# Reading a minibinder's interface with TusB

The target is TusB from Marinomonas. Its binding site combines a strand at the end of the chain, a neighboring helix with exposed hydrophobic side chains, and a patch of polar and acidic residues.

Target sequence: MQLHQLNQHTYSETIEETWRHSLQKGDALVLIEEAILRTIHQKKMLKSLIEKQGISLYYLQADAQAYGLTPDIGCALDDTQWVGITLRADSNISW

The binder has 63 residues and meets this site with a strand, two helices and adjoining loops.

Starting binder: RRPPKPFTFIPGPGASPRSIARLLDVLERVINEWIAEGVDEDEVDDAIAFYNVVRRAYLRFTR

The predicted pose of the binder on its target:
């Protein structure tokens, strides 16, 4: 299982295509910082990743709170839980 | 006592030194909390190993 971290609202088109095509079934996707906003502007695509590609979606609770958001997709993480999922992954990529 | 897991950490094409530094800070805090709480030594050793992998990547990235 690989863990992918996204930290921007939107990357360049090339980087967006690259992270999406790097996902494999059972991988984890973690939204941090500005990427929290993807639960609003990219919600449909994220739901498709979860439902059709078998991706586990997470987000940092502190970052969601900083934007005043309560996402209705994905699983909220505190700092200890974030460390926990990084250690469960064989490989971590920070986009 | 088992050897720590072999971790890989990859800074991607959009990677930010700031986001990686944040992960290092969080790892350090959680590791210190786990040591103080008496968390299993194998888990603490894994966390330290991952911290060092991330730290090495961070230093190369910020050179």
């Amino acid at each position: 299982m690989q863990l992918h971290q996204l930290n921007q609202h939107t990357y360049s088109e090339t980087i967006e295509e690259t992270w999406r095509h790097s996902l494999q079934k059972g991988d984890a996707l973690v939204l941090i910082e500005e990427a929290i906003l993807r639960t609003i502007h990219q919600k449909k695509m994220l739901k498709s990743l979860i439902e059709k590609q078998g991706i586990s979606l997470y987000y940092l609770q502190a970052d969601a709170q900083a934007y005043g958001l309560t996402p209705d997709i994905g699983c909220a993480l505190d700092d200890t839980q974030w460390v926990g999922i990084t250690l469960r992954a064989d490989s971590n990529i920070s986009w | 006592r088992r050897p720590p897991k072999p971790f890989t950490f990859i800074p991607g094409p959009g990677a930010s030194p700031r986001s990686i530094a944040r992960l290092l800070d969080v790892l350090e805090r959680v590791i210190n909390e786990w040591i103080a709480e008496g968390v299993d030594e194998d888990e603490v050793d894994d966390a330290i190993a991952f911290y060092n992998v991330v730290r090495r990547a961070y230093l190369r990235f910020t050179r």

All structures and binding effects here are computational predictions, and none was measured. Each step alters the working design, the best variant so far. Residues belong to the binder unless attributed to TusB or the target.

## The binder's helices

What happens with proline in place of Glu41 and leucine in place of Glu43, two second-helix residues that make no lasting contact with TusB? The pair is computed to be favorable and enters the working design. Leu43 only grazes the target's Leu87, while Trp34 gains packing against TusB Thr80 and Val83. Leucine may suit this hydrophobic neighborhood better than a charged glutamate, but neither change can be credited alone.

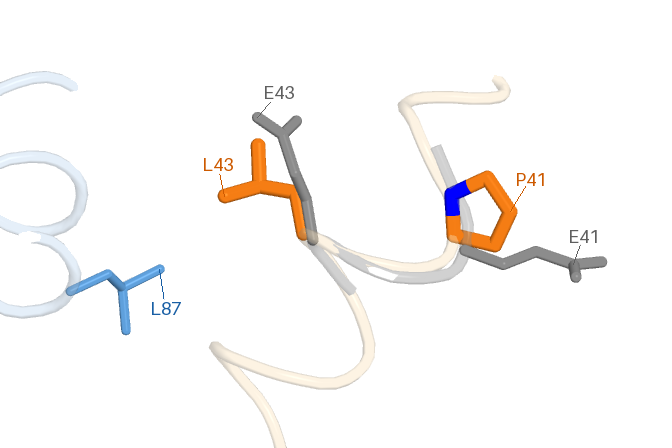
Proline in place of Glu41 and leucine in place of Glu43, shown with TusB Leu87; old side chains are gray, new ones orange and target residues blue. Only one of the repeated predictions is pictured each time, with dashes for its possible hydrogen bonds; the description keeps to bonds found in a majority of the models.

In the first helix, Ser19 hydrogen-bonds to the target's Asn7 and Glu33. How does lysine in its place fare? It is predicted to diminish binding, so serine stays. Lysine keeps the bond to TusB Asn7 and reaches the target's Ile32, Ser94 and Trp95, but the bond to TusB Glu33 disappears, as does Gly14's backbone bond to TusB Trp95. The long side chain may gain its contacts by crowding the adjacent binder loop.

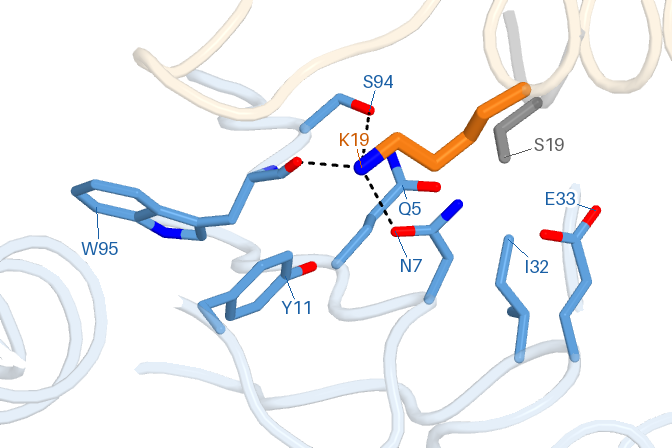
Lysine in place of Ser19, with target residues including Asn7, Glu33, Ser94 and Trp95.

What about proline in place of Arg29, which forms a salt bridge with the target's Asp79? This step is predicted to be severely damaging and is dropped. Proline holds no stable contact with TusB. The cost probably has two sources: the charge pair is gone, and proline lacks the backbone NH needed for hydrogen bonding within a helix.

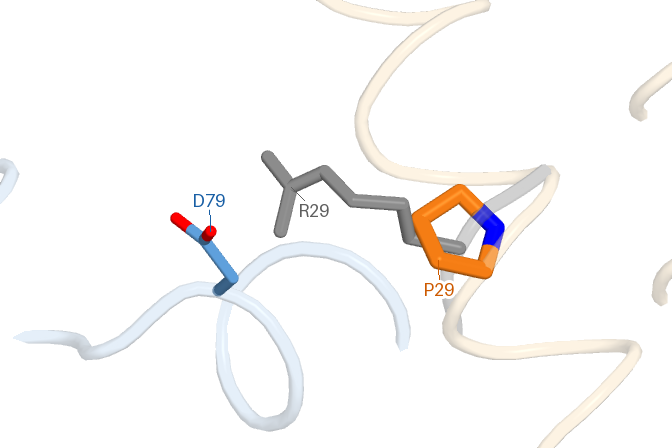
Proline in place of Arg29, with TusB Asp79.

Phe7, in the opening loop, rests against the target's Leu87, while Phe50, in the second helix, meets TusB Thr86, Leu87 and Asn92. What follows from isoleucine in place of Phe7 and lysine in place of Phe50? The combination is computed to be unfavorable, and both phenylalanines remain. Ile7 lies against TusB Asp90 instead. Lys50 packs against TusB Leu87 and bonds to its backbone, but Lys5 and Ala47 lose hold of that residue. Some new packing by Leu23 and Leu27 apparently cannot make up for the lost aromatic cover, though the two changes' shares are unknown.

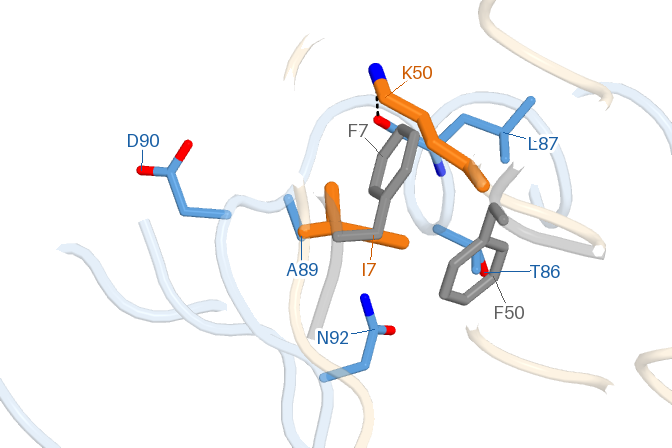
Isoleucine in place of Phe7 and lysine in place of Phe50, with TusB Thr86, Leu87, Ala89, Asp90 and Asn92.

Pro17 sits at the start of the first helix, with no persistent target contact. What does alanine in its place do? It is predicted to boost binding and is carried forward. Alanine also stays clear of TusB, but neighboring Ser16 gains a hydrogen bond to the target's Asn7. Removing the rigid ring may let the junction of loop and helix settle into a better position.

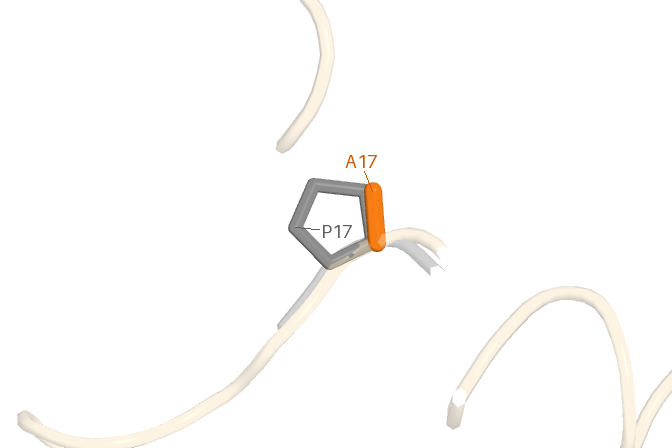
Alanine in place of Pro17, with no target residue near enough to draw.

## The first helix and the loop before it

Pro13 nestles against the target's Ile15 and Trp95, and Leu23 against TusB Trp82. How does the design respond to isoleucine in place of Pro13 and lysine in place of Leu23? Binding is predicted to diminish sharply, and neither is kept. Ile13 retains only TusB Ile15, while Lys23 stays against TusB Trp82 and bonds to the target's Gln5. Thr8 and Gly14 each lose a backbone bond to the target. A reshaped loop, a charge in hydrophobic surroundings, or both could be responsible.

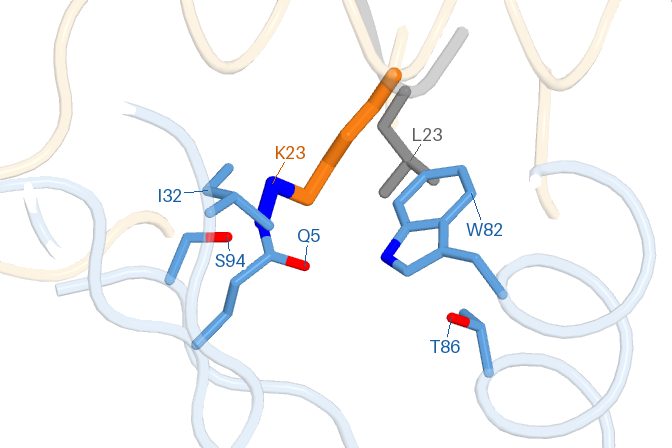
Lysine in place of Leu23, with target residues including Gln5, Trp82 and Thr86.

Ser19 bonds to TusB Asn7 and Glu33, and Val30 sits against the target's Val83. What comes of glutamine in place of Ser19 together with tyrosine in place of Val30? The pair is computed to be strongly unfavorable and is set aside. The binder can no longer be placed reliably on TusB, so no new contacts can be described. Either larger side chain might fit poorly, but that is conjecture.

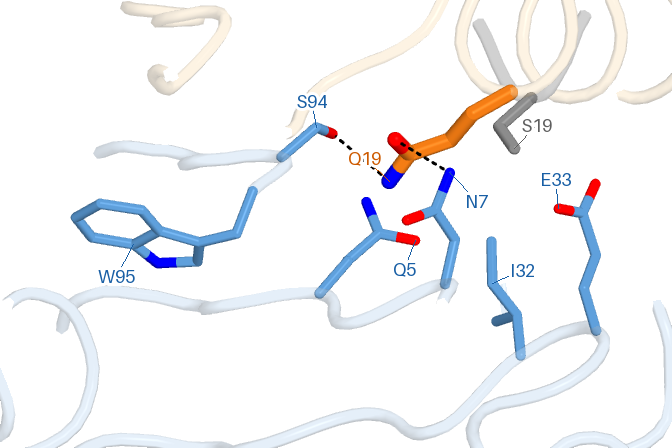
Glutamine in place of Ser19, with target residues including Asn7, Ile32 and Glu33.

And threonine in place of Ser19, facing those same two partners? It is predicted to be tolerated with no clear gain, so the working design keeps serine. Threonine preserves both hydrogen bonds and adds packing against TusB Ile32 and Glu33. Taken together, the variants here suggest that a short side chain bearing a hydroxyl suits this polar spot.

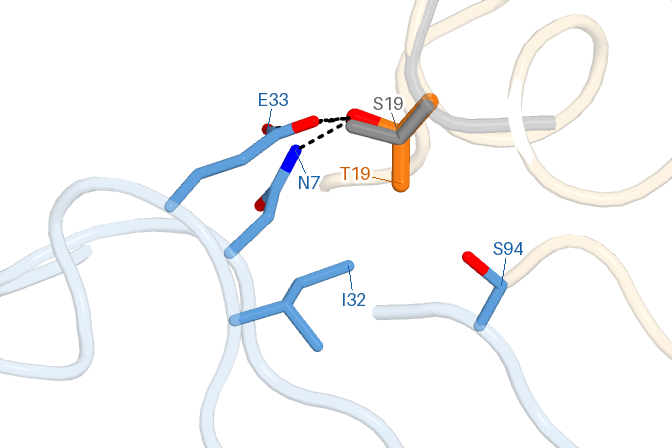
Threonine in place of Ser19, with TusB Asn7, Ile32, Glu33 and Ser94.

Trp34 spans Thr80, Val83 and Leu87 on the target's helix. What is the effect of phenylalanine in its place? The change is predicted to be damaging, and tryptophan stays. Phenylalanine reaches only TusB Thr80, presumably because its smaller ring cannot cover successive helical turns as the indole does.

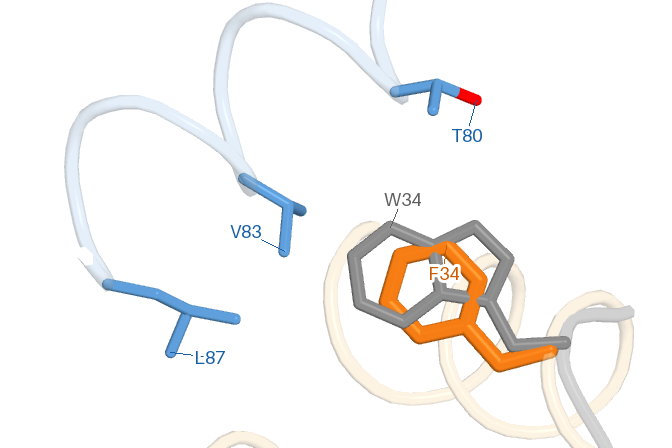
Phenylalanine in place of Trp34, with TusB Thr80, Val83 and Leu87.

## The paired strands and flanking loops

Ile10 pairs its backbone with the target's Asn92 and Ser94 and leans on TusB Ile93. How does arginine in place of Ile10 compare? It is computed to be about neutral and is not adopted. Arginine makes the same contacts, while Thr8 trades packing for a hydrogen bond at TusB Ser91. Backbone pairing needs no particular side chain chemistry, and arginine's hydrocarbon stem can probably stand in for isoleucine.

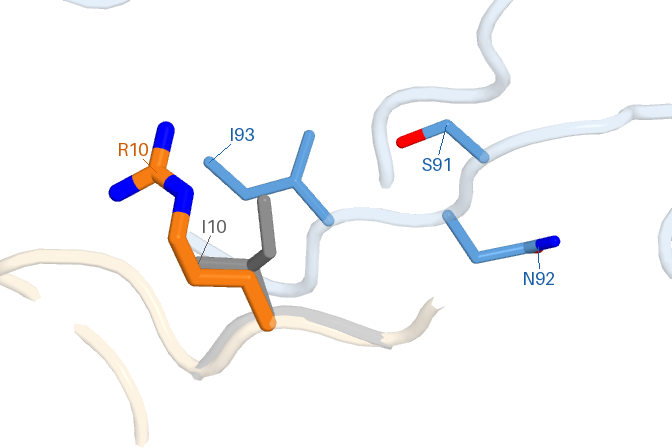
Arginine in place of Ile10, with TusB Ser91, Asn92 and Ile93.

What of arginine in place of Lys5, a loop residue that hydrogen-bonds to the backbone of TusB Leu87? Predicted binding is essentially unchanged, so lysine remains. Arginine keeps that bond, adds another to the backbone of TusB Ala89, and forms a salt bridge with the target's Asp90. These polar contacts may do little more than replace interactions with water.

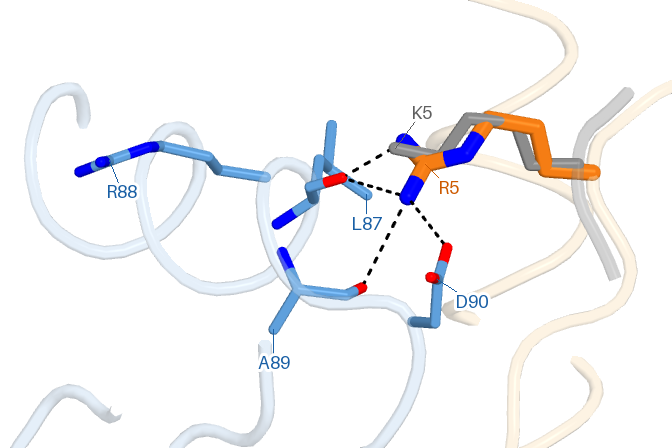
Arginine in place of Lys5, with TusB Leu87, Arg88, Ala89 and Asp90.

Ile10 lies along the target's strand, and Ala15 bonds backbone to backbone with TusB Trp95. What if arginine in place of Ile10 comes with lysine in place of Ala15? Together they are predicted to be highly damaging, and both are discarded. Arg10 keeps the strand contacts, and Lys15 engages TusB Asn7, Ser94 and Trp95. However, Thr8 loses the target's Asp90 and Ser91, and Pro13 leaves TusB Ile15. Since Arg10 alone is tolerated, suspicion falls on Lys15, alone or in combination, whose bulk may displace the loop.

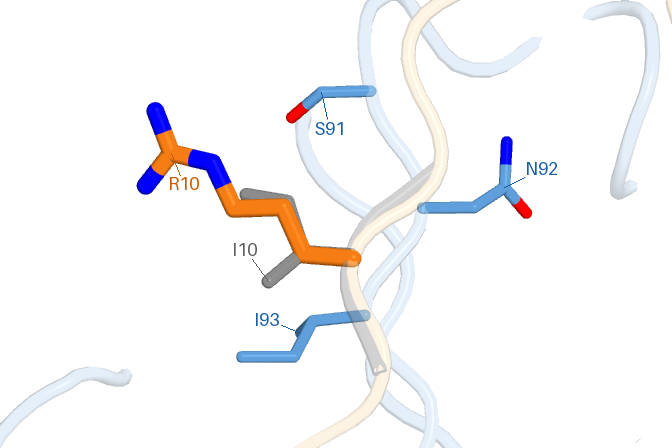
Arginine in place of Ile10 in this paired change, with TusB Ser91, Asn92 and Ile93.

Phe9 lies across the target's Asn92 and Ser94. Where does leucine in place of Phe9 leave the design? The change is computed to be very unfavorable and is not retained. Leucine keeps only TusB Asn92, and backbone bonds vanish on either side, from Thr8 to TusB Asp90 and from Gly14 to TusB Trp95. The broad ring seems to brace the whole paired segment.

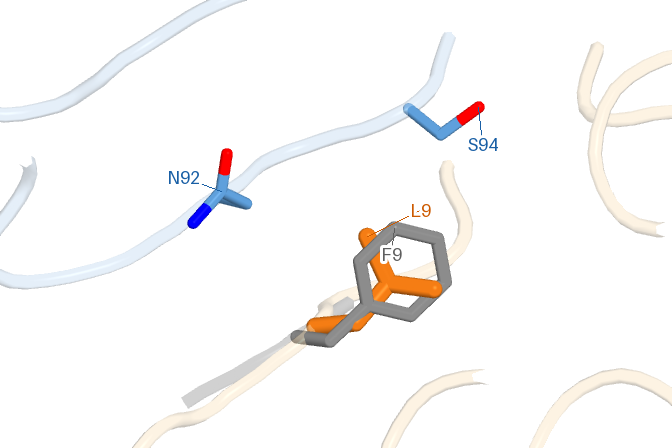
Leucine in place of Phe9, with TusB Asn92 and Ser94.

## Across the target's helix and strand

How does leucine do in place of Phe50, which covers TusB Thr86, Leu87 and Asn92? It is predicted to diminish binding, leaving the working design as it was. Leucine holds the two helix residues but misses the target's Asn92, and contacts gained by Lys5 and Arg22 do not compensate. Lysine at this position also misses TusB Asn92, suggesting that the ring's value lies in bridging the target's helix and strand.

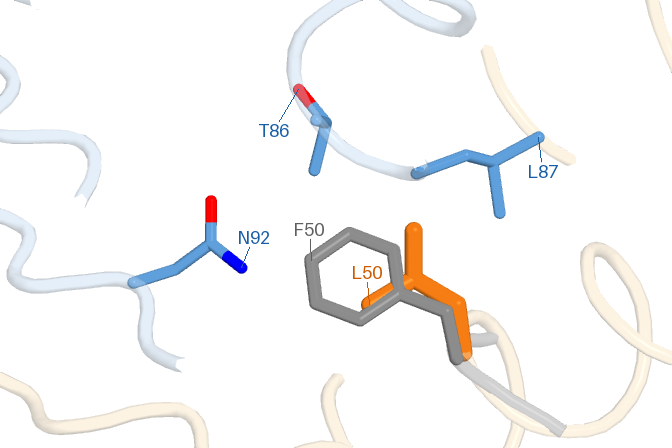
Leucine in place of Phe50, with TusB Thr86, Leu87 and Asn92.

Pro11, in the binder's strand, only brushes the target's Ser94. What does valine in its place bring? This step is predicted to be advantageous, and valine joins the working design. Its touch on TusB Ser94 is just as light, so contacts do not explain the result. Valine's preference for an extended backbone may steady the strand.

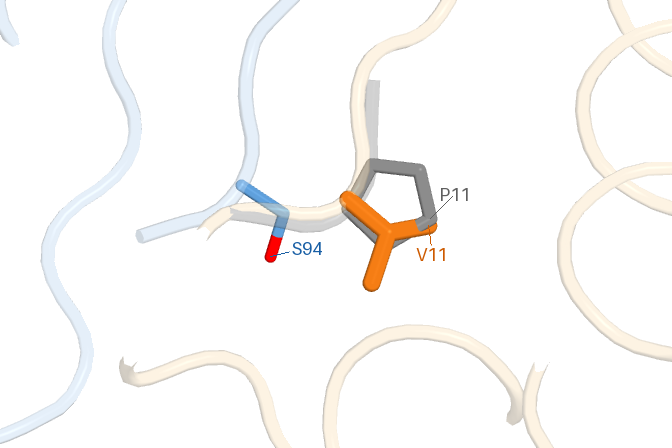
Valine in place of Pro11, with TusB Ser94.

Lys5 bonds to the backbone of TusB Leu87, a residue that Asp46 in the second helix scarcely reaches. What happens with leucine in place of Lys5 and tyrosine in place of Asp46? Binding is predicted to diminish greatly, and the pair is rejected. Tyr46 packs against TusB Leu87 and bonds to its backbone, but Leu5 finds no lasting partner. Phe7 also leaves the target's Leu87, and Thr8 loses TusB Asp90 and Ser91. The opening loop may have lost an anchor or been pushed aside by tyrosine.

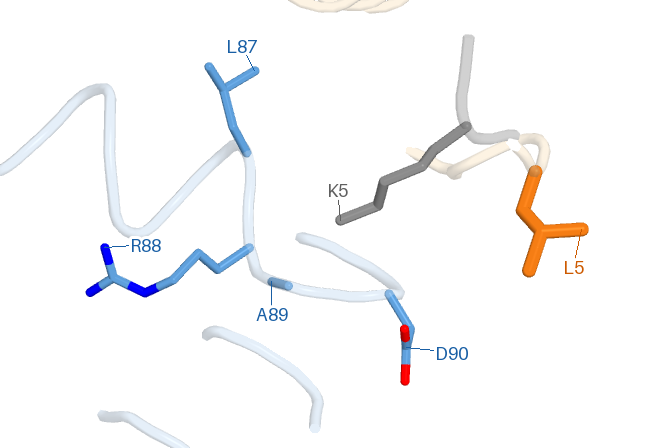
Leucine in place of Lys5, with TusB Leu87, Arg88, Ala89 and Asp90.

## The whole interface

The best design of the series carries valine in place of Pro11, alanine in place of Pro17, proline in place of Glu41 and leucine in place of Glu43. It is computed to be far more favorable than the start, and its interface is modelled with confidence.

Final binder: RRPPKPFTFIVGPGASARSIARLLDVLERVINEWIAEGVDPDLVDDAIAFYNVVRRAYLRFTR

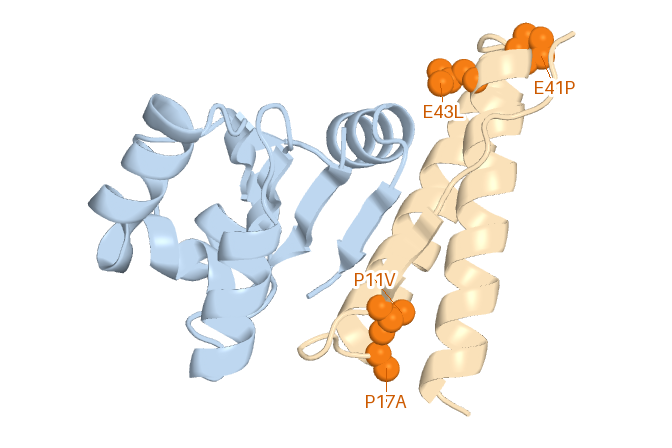
The final complex, with TusB pale blue, the binder pale orange and side chains that differ from the start as orange spheres.

What, then, does TusB want from a binder? The predictions favor backbone pairing from binder positions 8 to 15 along the target's Asp90 to Trp95, supported by phenylalanine at 9 and valine at 11. Against the target's helix they favor large aromatics at 34 and 50, amid the hydrophobic Phe7, Leu23, Val26, Leu27 and Val30. The preferred polar residues are serine or threonine at 19, lysine or arginine at 5, and arginine at 29, though that is compared only with proline. Arg22, never varied, pairs with TusB Glu33 and Asp63, and position 10 accepts isoleucine or arginine.

The predictions argue against shrinking the interface aromatics, putting proline in the middle of the first helix, and probably placing long side chains at 15 or 19. Added contacts alone are a poor guide: the computed gains here come from positions that hardly touch TusB, through changes that leave the existing interface intact.